Fitting a minibinder to a helical face of stage III sporulation protein D

The chemical problem at this site is that exposed leucines lie among acidic and basic side chains. A binder has to cover the nonpolar surface while accommodating the charges beside it, which are costly to take out of water. The target is stage III sporulation protein D from an Acholeplasmataceae bacterium, possibly just one domain of it, and the binder is an 87-residue helical miniprotein. All structures and effects described here come from a structure prediction model, and real binding may differ.

Target sequence: MDYDIRLRVLKAAEIFLSDKSTVRGVAKQVDCSKSTVHKDLTERLPLLNQNLFLEVRNLLEYNKSIRHIRGGEATRRKFIRERQEKAE

Starting binder sequence: MSRKEEFKRLLAEAEALAEKISEALAADDSEAFNSFSDRFKKALVRLLEKMDPKDPEDVQEARALDRRFRALRREMKRRERERRRRQ

The predicted pose of the binder on its target:
């Protein structure tokens, strides 16, 4: 795997985990398509760092679990913060 | 060596490489710029692998290095465009 791709994948993972973000949020920040970021996090990252991938997978599953919760963005952010506090 | 100690060592390595890239840019030395940039990318990959995403100091340092490298690359690209126009 090219080192430019390795760097892109690890940067996406860092933003995703550190900002407790979404695939869309990371894509906006790094100026990449959502599909590129999703492939980076789900397909490329496990080849680079399995421990980071497990953390990313957990956050992806959490984001899916709250997608059905309708309401303002503040309500969604509250649920994400509460879940991450418990996981710590 | 602990994860944090290794992170700090990799950080110092990457910072030294960023200085070499900056010096190569100032000297308009494309070969040196490219060589140090390749080494910097490898160092930054290793740094990100040792970074704790829950440690705000680790995150800030890694992001600062990445911003610095991107700025150096933009300036090199600008100079390459300028050289092409002077022909």
């Amino acid at each position: 795997m090219d080192y430019d791709i390795r760097l892109r994948v690890l940067k996406a993972a860092e933003i995703f985990l550190s900002d407790k973000s979404t695939v869309r949020g990371v894509a906006k920040q790094v100026d990449c398509s959502k599909s590129t970021v999703h492939k980076d996090l789900t397909e490329r990252l496990p080849l680079l760092n399995q421990n980071l991938f497990l953390e990313v997978r957990n956050l992806l599953e959490y984001n899916k679990s709250i997608r059905h919760i309708r309401g303002g963005e503040a309500t969604r952010r509250k649920f994400i913060r509460e879940r991450q506090e418990k996981a710590e | 060596m602990s994860r944090k100690e290794e992170f700090k060592r990799l950080l110092a390595e990457a910072e030294a490489l960023a200085e070499k890239i900056s010096e190569a840019l100032a000297a308009d030395d494309s070969e040196a710029f490219n060589s140090f940039s390749d080494r910097f990318k490898k160092a930054l990959v290793r740094l990100l692998e040792k970074m704790d995403p829950k440690d705000p100091e680790d995150v800030q340092e890694a992001r600062a290095l990445d911003r610095r490298f991107r700025a150096l690359r933009r300036e090199m690209k600008r100079r390459e465009r300028e050289r092409r126009r002077r022909q």

In the starting model, the binder's second helix lays Lys41, Lys42, Leu44, Val45, Leu48 and Glu49 along a target helix carrying Tyr3, Asp4, Arg6, Leu7 and Leu10. The following loop and third helix reach target Lys11, Glu14, Leu17, Ser18 and Asp19. Each design mutates the template, meaning the best binder so far, and is compared with it. The starting binder is the first template.

Glu49Ala, in the second helix, lowers predicted affinity. The glutamate packs against target Leu10, whereas the alanine only grazes target Arg83, with the binder docked differently. Trimming the side chain to a methyl removes both reach and charge, and either could matter. The template keeps Glu49.

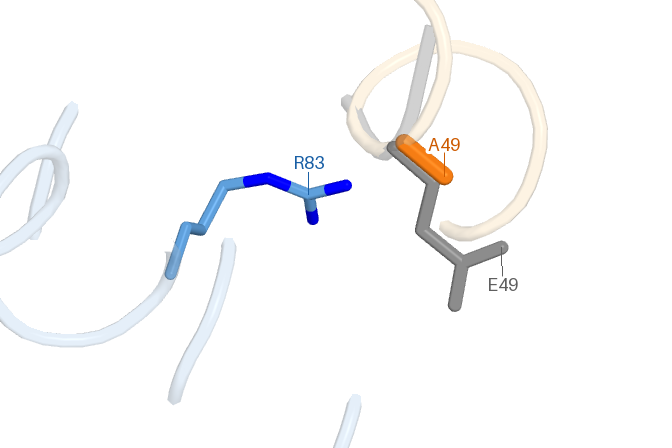
Glu49Ala near target Arg83, with the old binder laid onto the new pose; in the close-ups the old side chain is gray, the new one orange and target residues blue. The close-ups each come from a single predicted structure, whose polar contacts are dashed; the text follows the consensus of the predictions, so the two can differ.

Pro53Thr, in the loop between the second and third helices, ranks worse. Proline rests on target Leu17 and Ser18 and makes a backbone hydrogen bond to Ser18. Threonine ends up in another pose, its backbone hydrogen-bonded to target Arg76. The proline ring restricts the backbone, so it may hold this loop in a shape that suits the site. Proline stays.

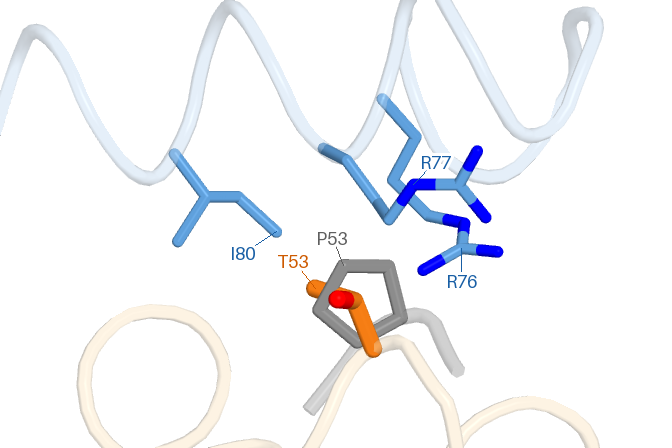
Pro53Thr with target Arg76, Arg77 and Ile80, the old binder laid onto the new pose.

Leu44Arg is predicted to impair binding severely. Leu44, in the second helix, makes a hydrophobic contact with target Leu7, and with arginine there the model cannot place the binder reliably. A long, charged side chain is presumably a poor partner for that leucine, and the mutation is dropped.

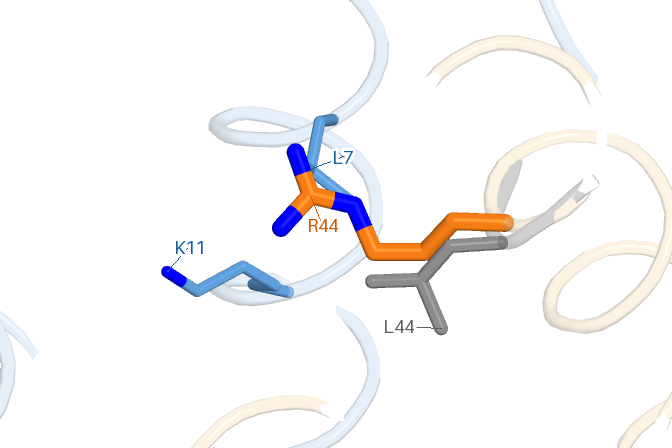
Leu44Arg with target Leu7 and Lys11, the variant laid onto the earlier pose.

With Lys42Phe, computed binding goes down sharply. This second-helix lysine lies against target Tyr3, and the phenylalanine variant has no dependable docking. Two aromatic rings might seem a natural pair, but a flexible chain with a water-exposed tip may fit here more easily. The contacts do not settle the cause, and Lys42 remains.

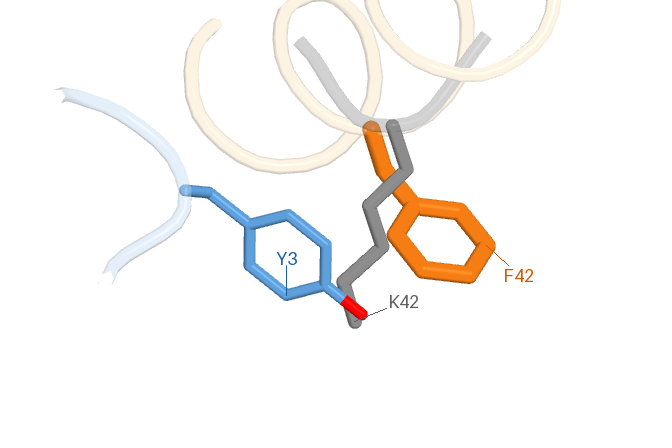
Lys42Phe beside target Tyr3.

The predicted effect of Arg70Phe, in the third helix, is negative. Arg70 sits close to target Lys11, a pairing of like charges. Phenylalanine removes that charge, but the binder adopts another pose in which the ring merely brushes target Asp19. A nonpolar ring probably offers the lysine's charged end too little in return, and the template is unchanged.

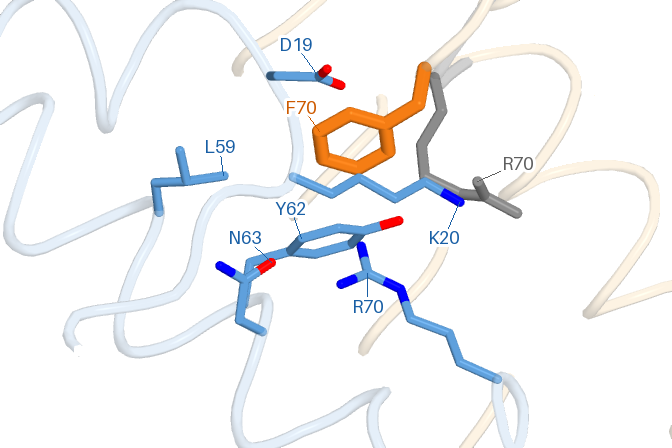
Arg70Phe with target Asp19, Lys20, Leu59, Tyr62, Asn63 and Arg70, the old binder laid onto the new pose.

Leu44Tyr ranks far worse. The leucine's contact with target Leu7 gives way to tyrosine packing on target Tyr62 and Ile66, on another part of the surface. The relocation suggests that the ring is hard to accommodate at the original site. Leu44 is retained.

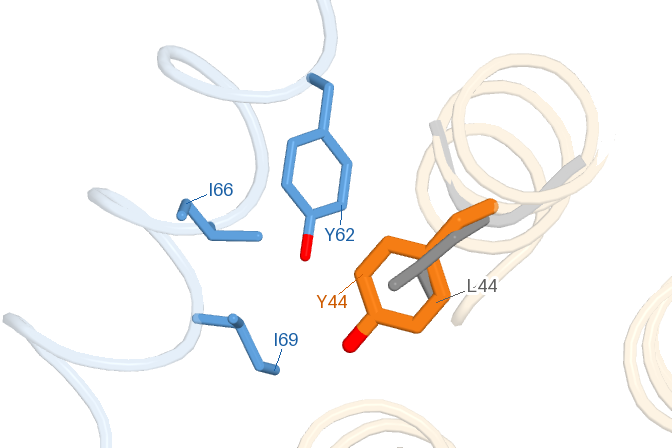
Leu44Tyr with target Tyr62, Ile66 and Ile69, the old binder laid onto the new pose.

Predicted affinity is lower with Glu49Phe. Instead of glutamate against target Leu10, the model shows a repositioned binder with phenylalanine against target Arg83. Since a small and a large nonpolar replacement both fall short, the carboxylate itself may be what counts, although the starting contacts show no charged partner for it. The glutamate stays.

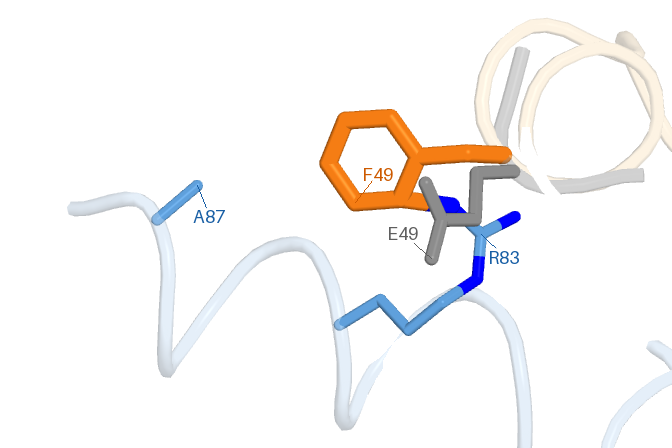
Glu49Phe with target Arg83 and Ala87, the old binder laid onto the new pose.

Leu44Phe has a strongly negative predicted effect. The packing on target Leu7 is replaced by no trustworthy arrangement at all. Phenylalanine is thoroughly hydrophobic, so polarity alone cannot account for the results at this position. Arginine, tyrosine and phenylalanine are all larger than leucine, which points to limited room, and leucine is kept.

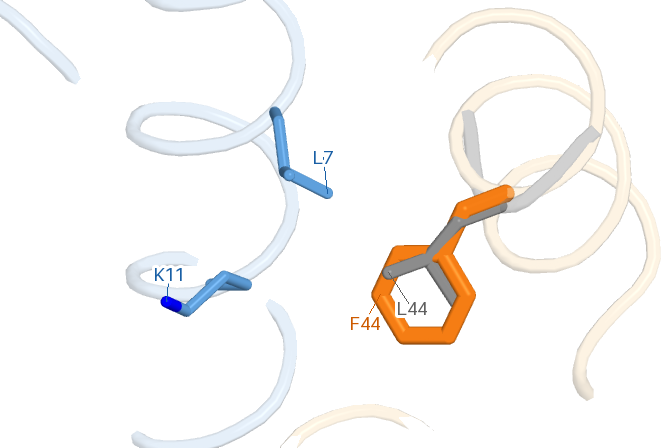
Leu44Phe with target Leu7 and Lys11, the variant laid onto the earlier pose.

Computed binding drops steeply with Lys41Leu, in the second helix. The lysine packs against target Asp4 and forms a salt bridge with it. Leucine cannot pair with a carboxylate, and the binder moves so that it lies on target Asn58 and Tyr62. The salt bridge plausibly helps fix this end of the helix, and Lys41 stays.

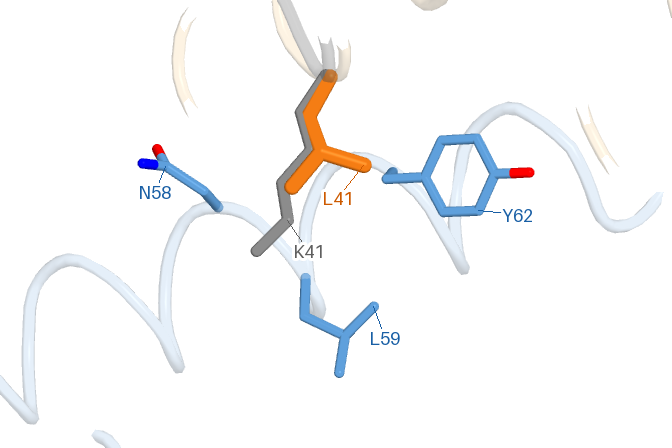
Lys41Leu with target Asn58, Leu59 and Tyr62, the old binder laid onto the new pose.

Val59Trp, in the third helix, is predicted to improve binding. Valine touches target Ser18, while the much broader indole packs on target Glu14 and Leu17, likely covering nonpolar surface that valine cannot reach.

Other contacts adjust as well. Binder Lys41 shifts its packing from target Asp4 to Leu7, binder Arg46 gains a hydrogen bond to target Tyr3, and binder Leu48 gains a backbone hydrogen bond to target Asn49. Binder Val45 loses target Leu10, and binder Met51 loses target Glu14. The benefit may therefore extend beyond the ring's own contacts. This design becomes the template.

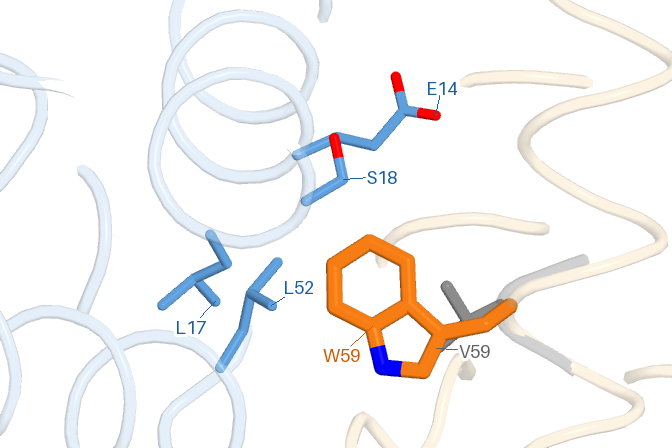
Val59Trp with target Glu14, Leu17, Ser18 and Leu52, the old binder laid onto the new pose.

On this template, Pro53His ranks far worse. The proline now sits on target Asn51, Leu52 and Glu55. Histidine shifts the pose, packing on target Leu17 and making a hydrogen bond to Glu55 and a backbone one to Ser18. Binder Lys41 and Met51 return to their earlier packing partners and Leu48 picks up target Lys11, while the recently gained hydrogen bonds of Arg46 and Leu48 vanish. The histidine's polar contacts apparently do not make up for disturbing the wider fit, so proline is kept.

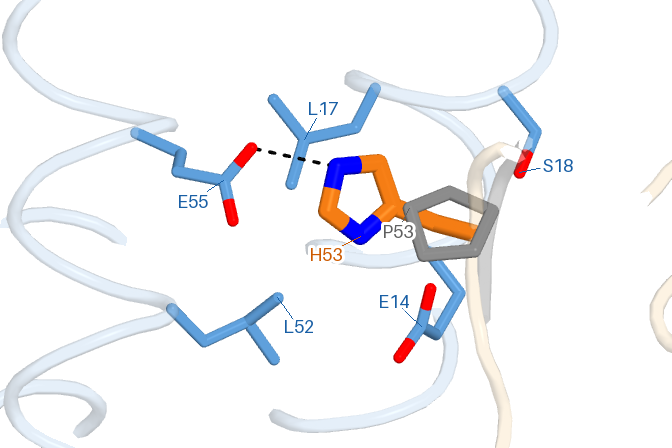
Pro53His with target Glu14, Leu17, Ser18, Leu52 and Glu55, the old binder laid onto the new pose.

Predicted affinity is higher with Asp66Ile, in the third helix. Asp66 forms a salt bridge with target Lys11 in the starting model, but in the present template it lies near the like charge of target Glu14. Isoleucine packs against that glutamate instead, probably replacing repulsion with nonpolar contact along its methylenes. Binder Arg70 also ceases to crowd target Lys11. Ile66 joins Trp59 in the template.

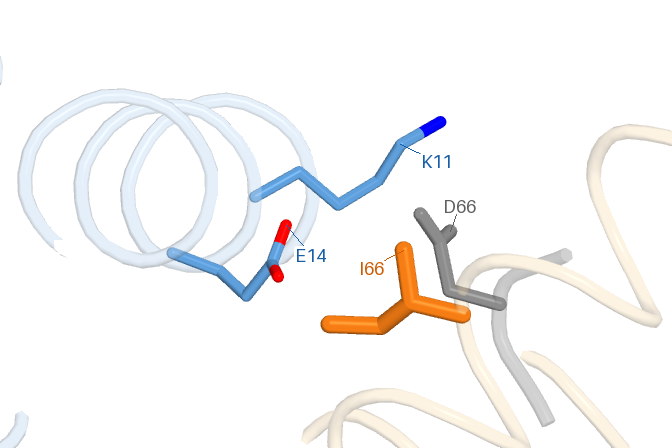
Asp66Ile with target Lys11 and Glu14.

Lys41Leu, applied to this template, is predicted to impair binding greatly. Lysine here both forms the salt bridge to target Asp4 and packs on target Leu7, while leucine scarcely reaches Leu7. Across both backgrounds, the position appears to need a long side chain with a positive tip. The lysine is retained.

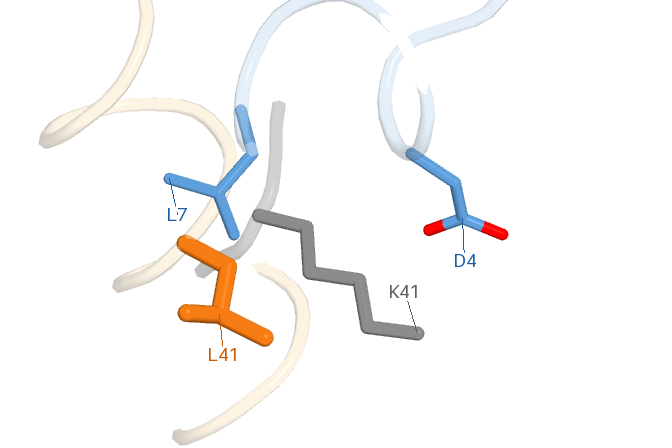
Lys41Leu with target Asp4 and Leu7.

With Pro53His in the same background, computed binding goes far down. Proline's seat on target Asn51, Leu52 and Glu55 is lost, and the complex is too uncertain to assign the histidine any contacts. Together with the threonine result, this suggests that the loop depends on proline's rigidity or compact shape. The template stands.

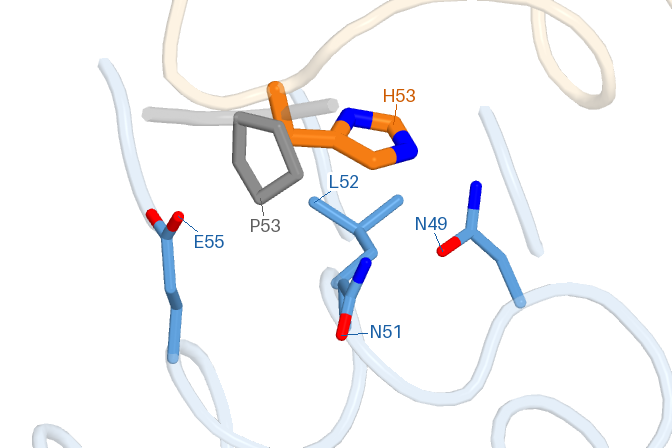
Pro53His with target Asn49, Asn51, Leu52 and Glu55.

The predicted effect of Arg70Glu is positive. Arginine has no persistent target contact in this template, whereas glutamate forms a salt bridge with target Lys11. Unlike the phenylalanine tried on the starting binder, it supplies a complementary charge, which is the likely source of the gain. Glu70 is carried into the template.

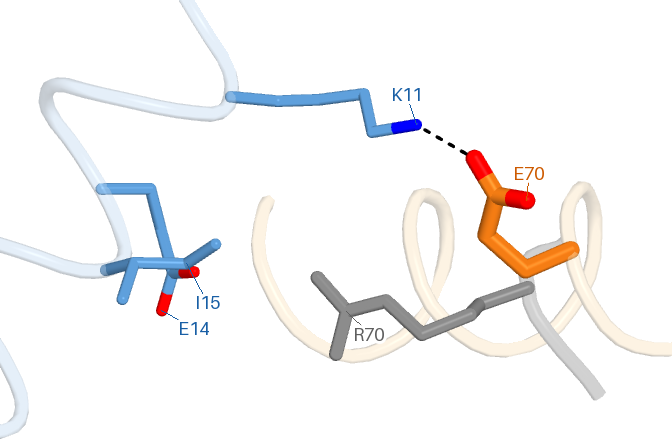
Arg70Glu with target Lys11, Glu14 and Ile15.

Ile66Gln lowers predicted affinity. Isoleucine now packs on both target Lys11 and Glu14, and glutamine exchanges this for a hydrogen bond to Glu14. Elsewhere, binder Met51 gains packing on target Leu52, but binder Lys41 loses its salt bridge to target Asp4. Both aspartate and glutamine rank below isoleucine here, suggesting that covering the stems of these charged residues is worth more than offering them a polar group. Ile66 stays.

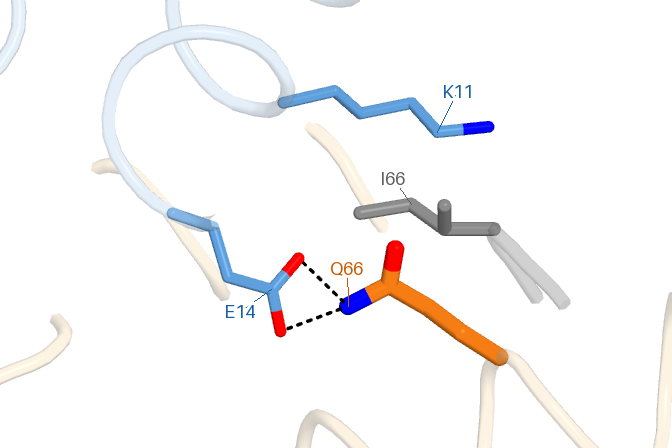
Ile66Gln with target Lys11 and Glu14.

The best design overall is Val59Trp/Asp66Ile/Arg70Glu, with all its mutations in the third helix. It ranks far better than the starting binder, and its interface is modelled with confidence.

Final binder sequence: MSRKEEFKRLLAEAEALAEKISEALAADDSEAFNSFSDRFKKALVRLLEKMDPKDPEDWQEARALIRRFEALRREMKRRERERRRRQ

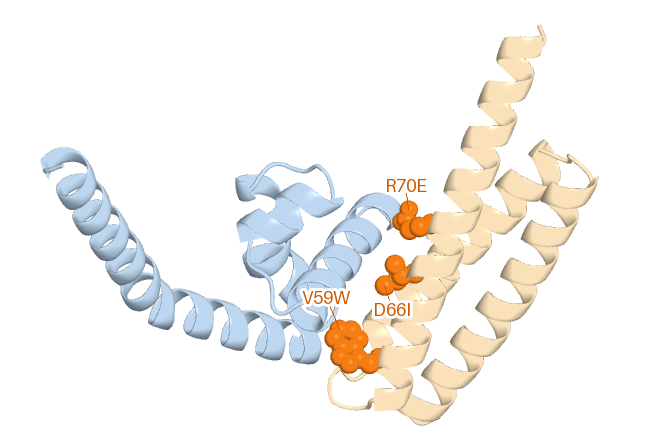
The final complex, with the target pale blue, the binder pale orange and the side chains that differ from the start as orange spheres.

Against this target, the predictions favor nonpolar packing flanked by matched charges. On the binder's second helix, that means Lys41 paired with target Asp4, Lys42 against target Tyr3, a leucine-sized residue at 44 on target Leu7, and Glu49, which in the final model forms a salt bridge with target Arg6. Binder Val45, Arg46 and Leu48 also carry this face in the model, though they are not varied here.

The binder's loop is favored with Pro53 against target Asn51, Leu52 and Glu55, where the untested Lys54 adds a salt bridge to Glu55. Its third helix does best with a broad aromatic at 59 over target Glu14, Leu17 and Leu52, a branched nonpolar residue at 66 across target Lys11 and Glu14, and an acid at 70 for target Lys11. Binder Arg63, also untested, pairs with target Glu14.

The predictions argue against larger side chains at binder position 44, nonpolar replacements at 41, 42 and 49, polar residues at 66, replacing Pro53, and placing like charges beside target Lys11 or Glu14.